Target, molybdopterin synthase sulfur carrier subunit from a Chloroflexota bacterium: MQITVRFFASLRQTTGISDCTLDVPDGTNLQQAVELLIARYPSLAAHQASWHFAVNQTYAEPDTLLKPGDIISIFPYMAGG
Starting binder, a minibinder of 88 residues: DMMELYKEAKKIMKEKGMDMKSKESMTVLWILIKILMELHDEDPSIPKDKKLARKKAHEKLEELKKEQGESSASVVKKAKKVFDKLFN

Predicted structure:
Amino acid sequence: MQITVRFFASLRQTTGISDCTLDVPDGTNLQQAVELLIARYPSLAAHQASWHFAVNQTYAEPDTLLKPGDIISIFPYMAGG
Amino acid sequence: DMMELYKEAKKIMKEKGMDMKSKESMTVLWILIKILMELHDEDPSIPKDKKLARKKAHEKLEELKKEQGESSASVVKKAKKVFDKLFN
């Protein structure tokens, strides 16, 4: 199945990408999709500790099951709060 | 600097008693970041003009509500209150 990933805030500068698509197995959850994203773009691993996720405009936990055409939005959690 | 705006928005959420561990509050935070980024992407001077930024933020929240329906009404209402304070 195909999903879309979008980077927000400083992550657009860090990755050099505003969005991309991934082909993932049916039944893939959010955490597994992020692992595949990192495998494709290894330089992202250094920054993932601050990442938070939304799926289709709602905040999502790592075990969220993905559907074909889902949009994963990645945003940094600002430390100090 | 946009990072300062993001941090101030989060601070306002806490001042208004939002539990930052909740799914709803994290959805509000995500919406605030997205809209602030969209305002800056449109024109970097917009976040510096408080009256204009507040008006455009409200417009973007109404568009989101139309797209997501009544399930988003609580999140949109909370985000509007944060933008009212942030751009007061």

The target is a small protein (the sequence may be one domain of a longer one) that belongs to the molybdenum cofactor pathway, where its C-terminal Gly-Gly tail carries sulfur. The site is a largely greasy, aromatic surface. Phe7, Phe8, His52, Ala54, Ser73, Phe75 and Pro76 lie on strands, and Ser10 and Arg12 lie in a helix. Ala9, Gln57, Thr58, Tyr59, Tyr77 and the tail glycines Gly80 and Gly81 sit in loops around them.

The starting binder covers this surface mainly with its second helix. There, Met26, Leu29, Trp30 and Ile33 lie against the target's aromatic residues, Lys34 and Met37 reach Phe8, and Asp41 forms a salt bridge with the target's Arg12. Helix 1 adds Tyr6 against Ala9 and Lys10 near Tyr77 and Gly81, while Gln68 in helix 3 touches Gln57. Both the structures and the binding outcomes below are computed from modelled complexes, not measured at the bench.

Each variant is built on the working design, which is the best binder so far.

## Trial 1: K16M

This mutation swaps a charged lysine near the end of the binder's helix 1 for methionine, which is uncharged and greasy. Lys16 has no lasting contact with the target.

When K16M is introduced into the working design, predicted binding to the target is weakened, so Lys16 stays. Met16 finds no target contact either. The mutation removes a positive charge, but the contacts don't show why that should matter.

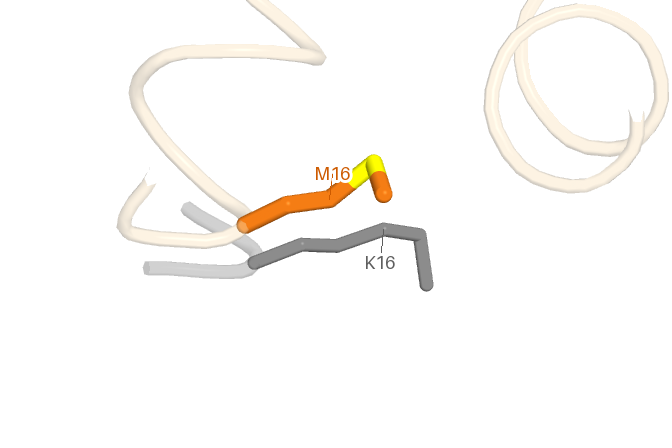
Close-up of K16M, with the old side chain in gray and the new one in orange; no residue of the target, coloured blue elsewhere, is close enough to be drawn. These views use one predicted model apiece and draw its polar contacts as dashes; only those that persist from model to model count as bonds in the text.

## Trial 2: N88P

Asn88 is the binder's last residue, in a loop away from the target. The mutation replaces its polar side chain with proline's compact ring.

The N88P variant's affinity probably rises above that of the working design, and the mutation is carried forward. Pro88 makes no steady contact with the target, just like the asparagine before it, so the interface offers no explanation for the predicted gain.

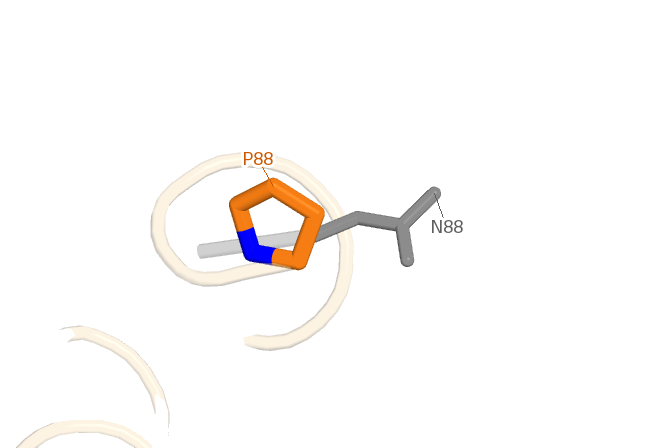
Close-up of N88P, where no target residue is close enough to be drawn.

## Trial 3: K10F

Lys10 sits on helix 1, where it packs against the target's Tyr77 and Gly81 and its side chain hydrogen-bonds to the backbone of Gly81. Phenylalanine brings an aromatic ring but can't make that hydrogen bond.

For the K10F variant, the predicted strength of binding shrinks, and the working design keeps Lys10. Phe10 still packs on Tyr77, but the link to Gly81 is gone. A ring facing a tyrosine looks reasonable on paper, and the contacts alone don't settle why it falls short.

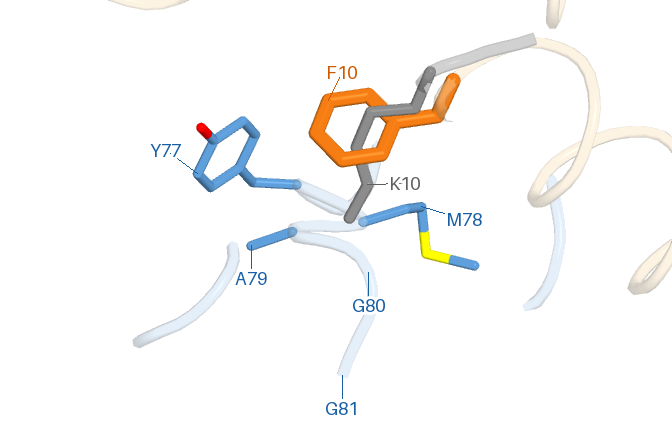
Close-up of K10F beside target residues Tyr77, Met78, Ala79, Gly80 and Gly81.

## Trial 4: D1S

Asp1 opens the binder chain in a loop and has no steady target contact. Serine keeps the position small and polar but removes the negative side-chain charge.

Against the target, the D1S variant is predicted to perform worse than the working design, which therefore keeps Asp1. Ser1 touches nothing on the target, yet contacts shift elsewhere. Met3, Tyr6 and Ile33 now pack on the target's Met78, while Lys10 loses its hydrogen bond to Gly81, Met20 leaves Tyr77 and Leu29 leaves Phe75. These losses may contribute, though how a change at residue 1 would cause them is unclear.

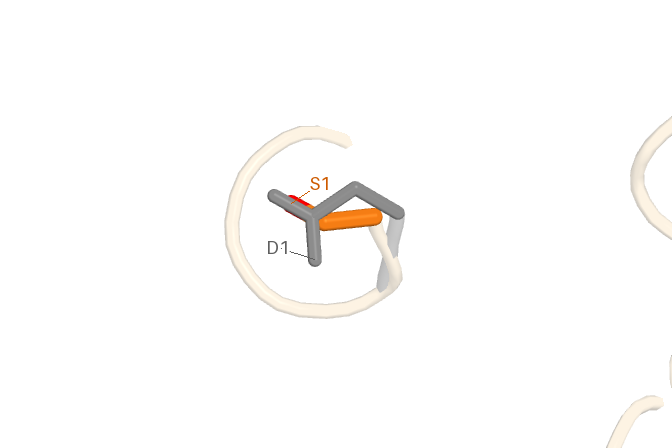
Close-up of D1S, where no target residue is close enough to be drawn.

## Trial 5: K10L

Position 10 comes up again, with the same starting contacts: Lys10 against Tyr77 and Gly81, plus the side-chain hydrogen bond to Gly81's backbone. Leucine is greasy like phenylalanine, but smaller and not aromatic.

Engineered into the working design, the K10L mutation is predicted to preserve binding to the target. With no gain to keep, Lys10 remains. Leu10 holds on to Tyr77 and loses Gly81, just as Phe10 does, so the difference between the two doesn't come from this list of contacts. The bulk of the aromatic ring may be what counts against phenylalanine.

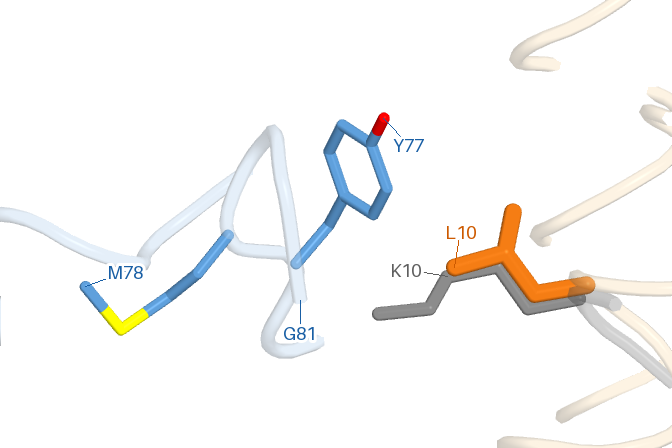
Close-up of K10L beside target residues Tyr77, Met78 and Gly81.

## Trial 6: K10P

The third mutation at this position brings in proline, which is compact and lacks the backbone hydrogen that helices normally use. Lys10 again starts out with Tyr77, Gly81 and its hydrogen bond.

The predicted affinity class for K10P is improved, and proline enters the working design. Pro10 packs on Tyr77 but not on Gly81, the same pattern seen with phenylalanine and leucine. The hydrogen bond to the tail therefore seems dispensable. Why proline does better than leucine isn't visible in the contacts, and the gain is surprising for a residue that usually strains a helix.

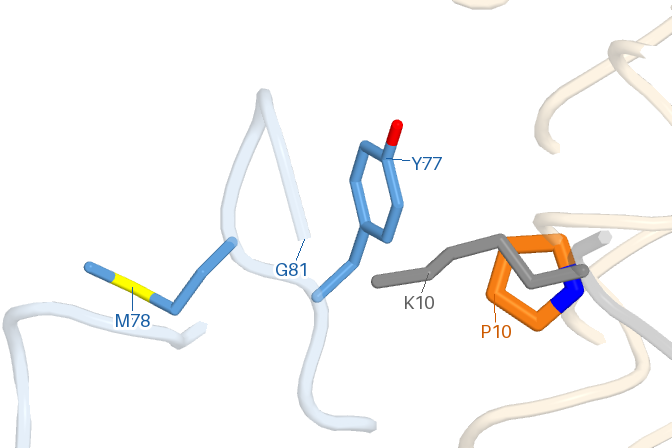
Close-up of K10P beside target residues Tyr77, Met78 and Gly81.

## Trial 7: L29F

Leu29, on helix 2, packs against the target's Phe75 and Tyr77. Phenylalanine keeps the position greasy but puts a larger, flat ring there.

When L29F is introduced into the working design, predicted binding is weakened, and Leu29 stays. Phe29 still packs on both Phe75 and Tyr77, so no contact is lost outright. The likeliest inference is one of size: the bigger ring may fit less comfortably in the space leucine occupies.

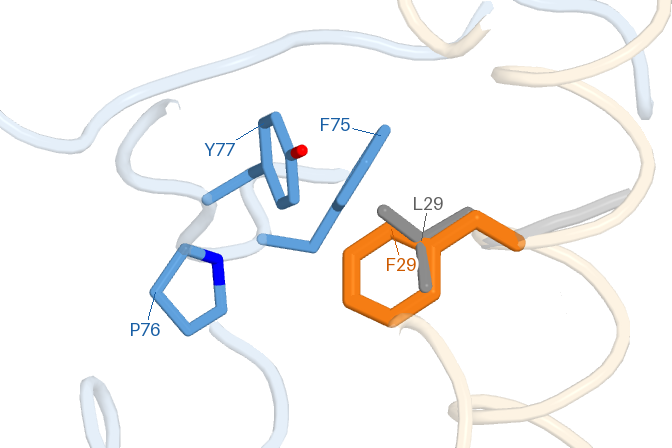
Close-up of L29F beside target residues Phe75, Pro76 and Tyr77.

## Trial 8: W30F

Next to it on helix 2, Trp30 packs on the target's Ala54, Gln57, Ser73 and Phe75. Phenylalanine is also aromatic, but smaller, and it lacks tryptophan's ring nitrogen.

The W30F variant's affinity probably rises above that of the working design, so Phe30 is carried forward. It keeps all four of tryptophan's contacts and adds Phe8, while Gln68 on helix 3 lets go of Gln57. A smaller aromatic side chain may simply suit this greasy patch better.

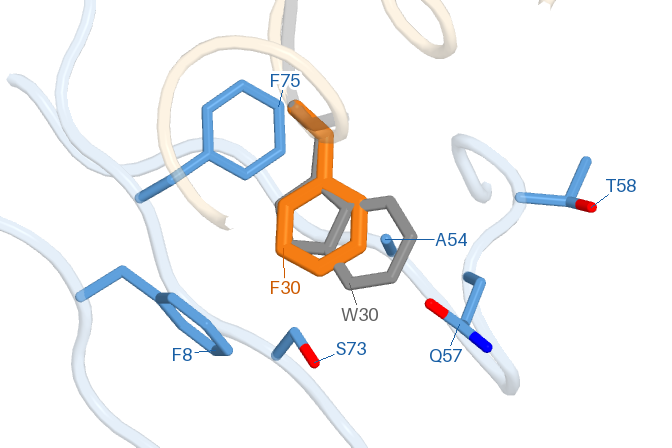
Close-up of W30F beside target residues Phe8, Ala54, Gln57, Thr58, Ser73 and Phe75.

## Trial 9: K23L

Lys23, near the start of helix 2, packs on the target's Tyr59. Leucine can still pack there, but it carries no charge.

For the K23L variant, the predicted strength of binding shrinks, and lysine is retained. Leu23 stays on Tyr59 and also reaches Glu61, while Gln68 regains its contact with Gln57. More contacts haven't meant better predicted binding here. A plausible reason is that a greasy side chain is a poor partner for the acidic Glu61, where a positive charge would be more at home.

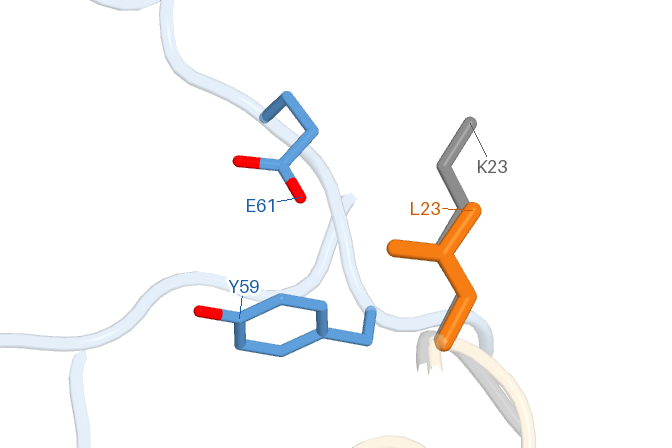
Close-up of K23L beside target residues Tyr59 and Glu61.

## Trial 10: I31L

Ile31 is on helix 2, with only a marginal contact to the target's Gln57. Leucine has the same size and greasiness, branched differently.

Against the target, the I31L variant is predicted to perform on par with the working design, which keeps Ile31. Leu31 grazes Gln57 just as isoleucine does. So conservative a swap at the edge of the interface gives little reason to expect a change.

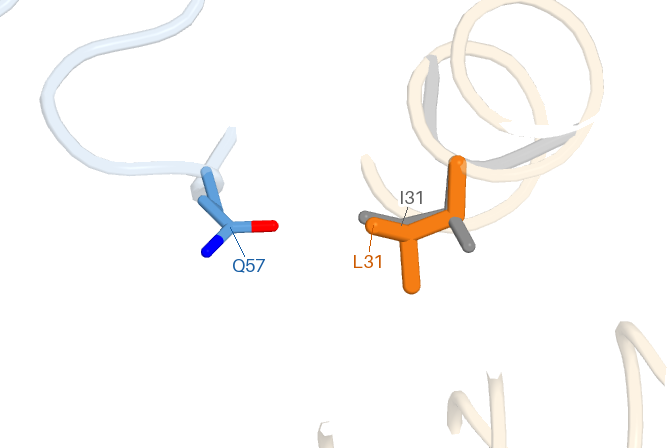
Close-up of I31L beside target residue Gln57.

## Trial 11: L29I

This variant returns to Leu29 and its packing on Phe75 and Tyr77. Isoleucine matches leucine in size and greasiness, but it branches closer to the backbone.

Engineered into the working design, the L29I mutation is predicted to loosen binding, and Leu29 stays. Ile29 keeps Tyr77 but loses Phe75. Elsewhere, Met20 leaves Tyr77 and Met3 picks up Ala9. The lost packing on two aromatic residues probably contributes, and it suggests that side-chain shape matters here as well as greasiness.

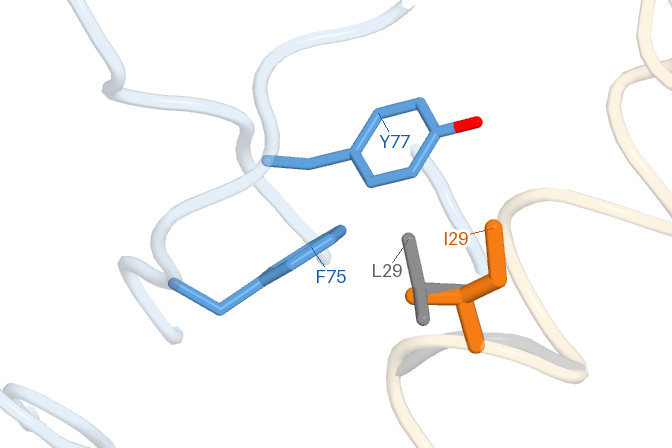
Close-up of L29I beside target residues Phe75 and Tyr77.

## Trial 12: M3F

Met3, early in helix 1, packs on the target's Ser10. Phenylalanine replaces its flexible chain with a rigid aromatic ring.

The predicted affinity class for M3F is unaltered, and the working design keeps Met3. Phe3 stays on Ser10 and also reaches Gln13. Both of these target residues are polar, so an added aromatic ring may have little to gain from them.

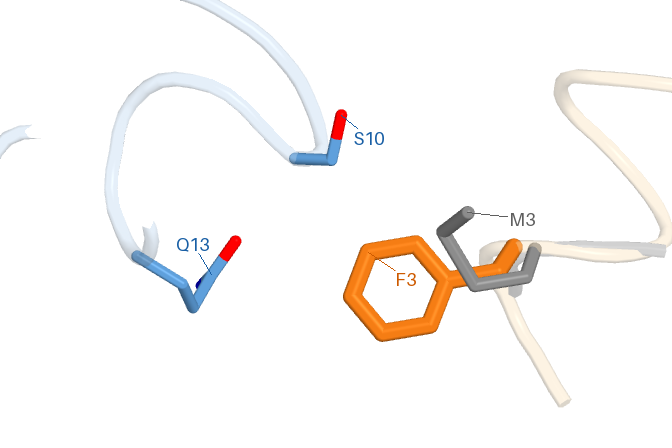
Close-up of M3F beside target residues Ser10 and Gln13.

## Trial 13: K23R

Lys23 packs on Tyr59, as before. Arginine preserves the positive charge on a longer side chain.

When K23R is introduced into the working design, predicted binding is left essentially unchanged, and lysine stays. Arg23 packs on Tyr59 and Glu61 and forms a salt bridge with Glu61. That new bridge brings no predicted gain, perhaps because the charges were already well served by water. Still, arginine holds level where the uncharged leucine did not, which fits a preference for positive charge at this position.

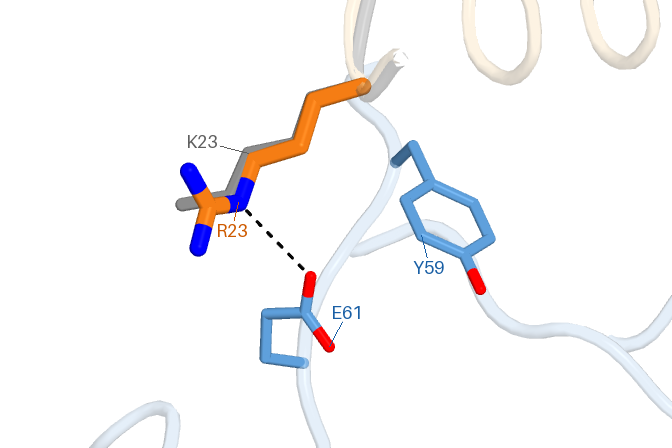
Close-up of K23R beside target residues Tyr59 and Glu61.

## Trial 14: K34M

Lys34, on helix 2, packs on the target's Phe8 and hydrogen-bonds to Gln57. Methionine offers similar length without the charge or the hydrogen bond.

The K34M variant's affinity probably stays level with that of the working design, so Lys34 remains. Met34 packs on both Phe8 and Gln57, and Gln68 now hydrogen-bonds to Gln57. The new packing and the replacement hydrogen bond may together offset what the lysine gave.

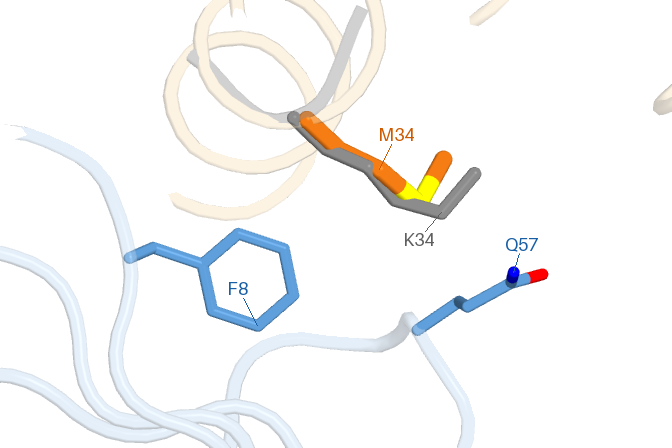
Close-up of K34M beside target residues Phe8 and Gln57.

## Trial 15: I31P

Ile31 meets the target only through its faint touch on Gln57. Proline here goes into the middle of helix 2, the helix that carries most of the interface.

For the I31P variant, the predicted strength of binding shrinks greatly, and Ile31 stays. The model no longer places the binder reliably on the target, so there are no new contacts to interpret. Proline can't supply the usual backbone hydrogen bond within a helix, and it probably disrupts the segment that presents the key side chains. Leucine, which suits a helix, caused no such loss.

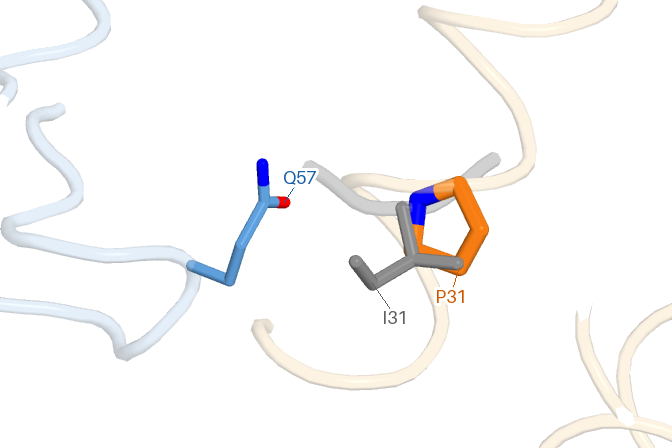
Close-up of I31P beside target residue Gln57.

## Trial 16: M18F

Met18 lies in the loop between helices 1 and 2, without a steady target contact. Phenylalanine is bulkier and aromatic.

Against the target, the M18F variant is predicted to perform on par with the working design, and Met18 is kept. Phe18 makes no steady contact either, which is consistent with a position that has little direct say in binding.

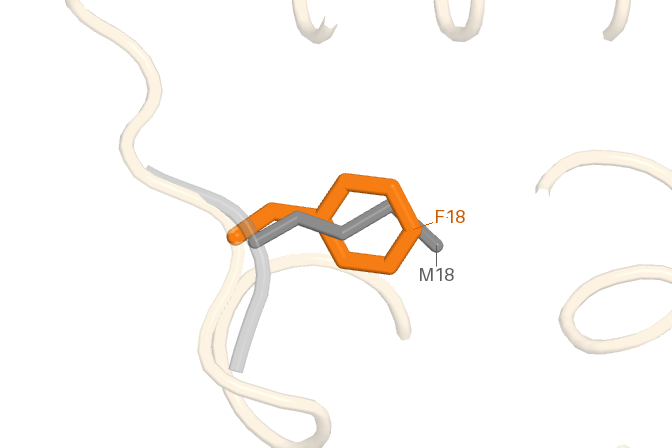
Close-up of M18F, where no target residue is close enough to be drawn.

## Trial 17: Y6V

Tyr6, on helix 1, packs on the target's Ala9. Valine is much smaller and gives up both the ring and the hydroxyl.

Engineered into the working design, the Y6V mutation is predicted to preserve binding, and Tyr6 stays. Val6 still packs on Ala9, where Met3 and Met37 join it, while Ile33 gains Phe8. These neighbouring greasy contacts may make up for the lost bulk.

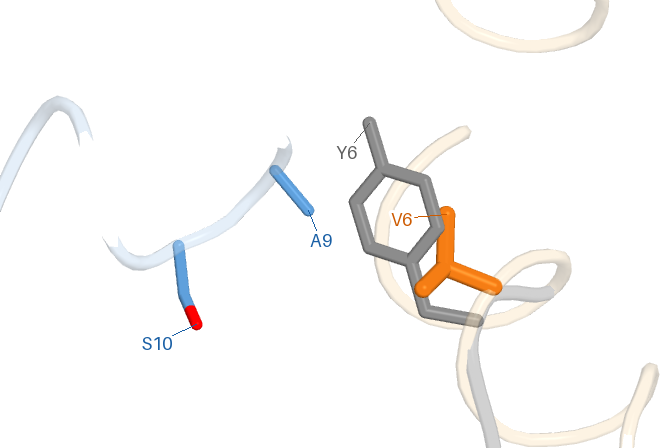
Close-up of Y6V beside target residues Ala9 and Ser10.

## Trial 18: L64K

Leu64, on helix 3, only just reaches the target's Gln57. Lysine turns a greasy side chain into a long, charged one.

The predicted affinity class for L64K is unaltered, and Leu64 remains. Lys64 has the same marginal contact with Gln57, so even a marked change in polarity seems to matter little at this edge.

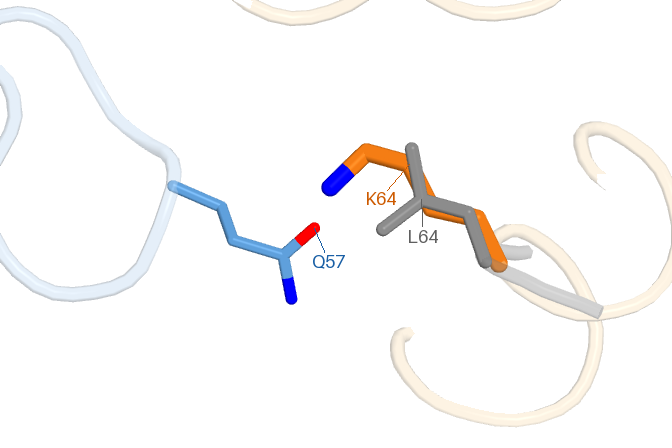
Close-up of L64K beside target residue Gln57.

## Trial 19: K14Y

Lys14, on helix 1, lies at the fringe of Tyr77, Gly80 and Gly81, with only slight contact. Tyrosine exchanges its charge for an aromatic ring.

When K14Y is introduced into the working design, predicted binding is left essentially unchanged, and Lys14 stays. Tyr14 makes no steady target contact. The lysine's contacts were slight to begin with, so losing them probably costs little.

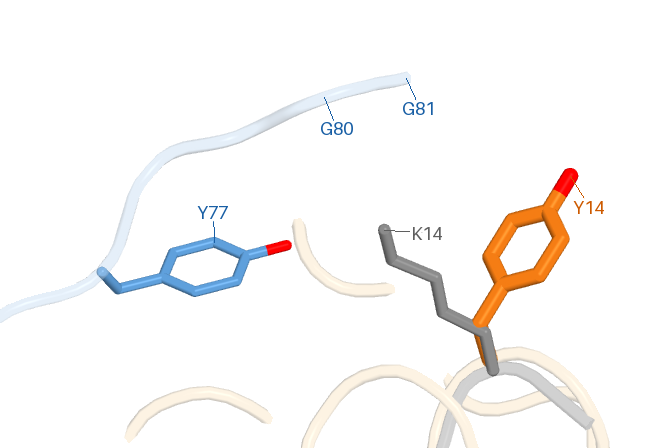
Close-up of K14Y beside target residues Tyr77, Gly80 and Gly81.

## The final design

The best design carries K10P + W30F + N88P, and its predicted binding is far better than that of the starting binder. Its modelled interface is confident.

Final binder: DMMELYKEAPKIMKEKGMDMKSKESMTVLFILIKILMELHDEDPSIPKDKKLARKKAHEKLEELKKEQGESSASVVKKAKKVFDKLFP

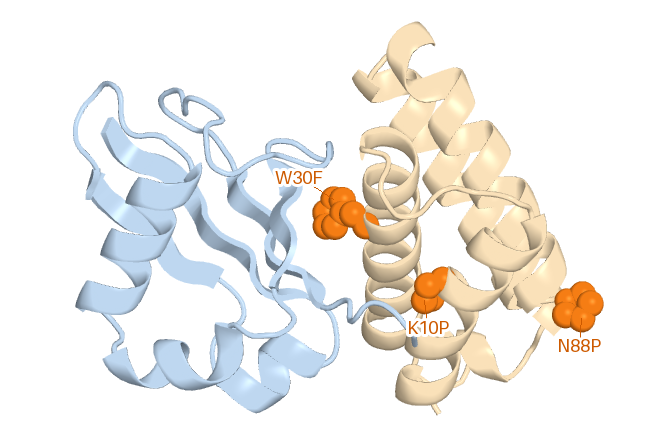
The whole final complex, with the target in pale blue, the binder in pale orange, and the side chains that differ from the start shown as orange spheres.

## What this target wants from a binder

The predictions favor an intact helix laid across the target's aromatic surface, with greasy side chains facing Phe8, Phe75 and Tyr77. Position 30 favors an aromatic residue, and phenylalanine is preferred to tryptophan. Position 29 favors leucine, since both a larger ring and a differently branched side chain of equal size are predicted to cost affinity. Met26, Ile33 and Met37 supply more of this packing, and Asp41 pairs its charge with Arg12, but none of these four was varied, so their importance is inferred from contacts alone.

Around the rim, position 23 favors a positive charge near Tyr59 and Glu61. Lysine and arginine are predicted to be equivalent there, while leucine is worse. Position 34 accepts either lysine or methionine against Phe8 and Gln57. At position 10, proline is favored, leucine is neutral and phenylalanine is worse, although all three touch Tyr77, so that ranking is an observation without a clear mechanism. Positions 3 and 6 tolerate a change of size.

The clearest thing to avoid is proline in the middle of helix 2. The gain from proline in helix 1 doesn't carry over to it. Extra contacts are also a poor guide by themselves, as leucine at position 23 shows. Finally, residues far from the target aren't always neutral: changes at positions 1 and 16 are predicted to hurt and one at position 88 to help, for reasons the interface doesn't reveal.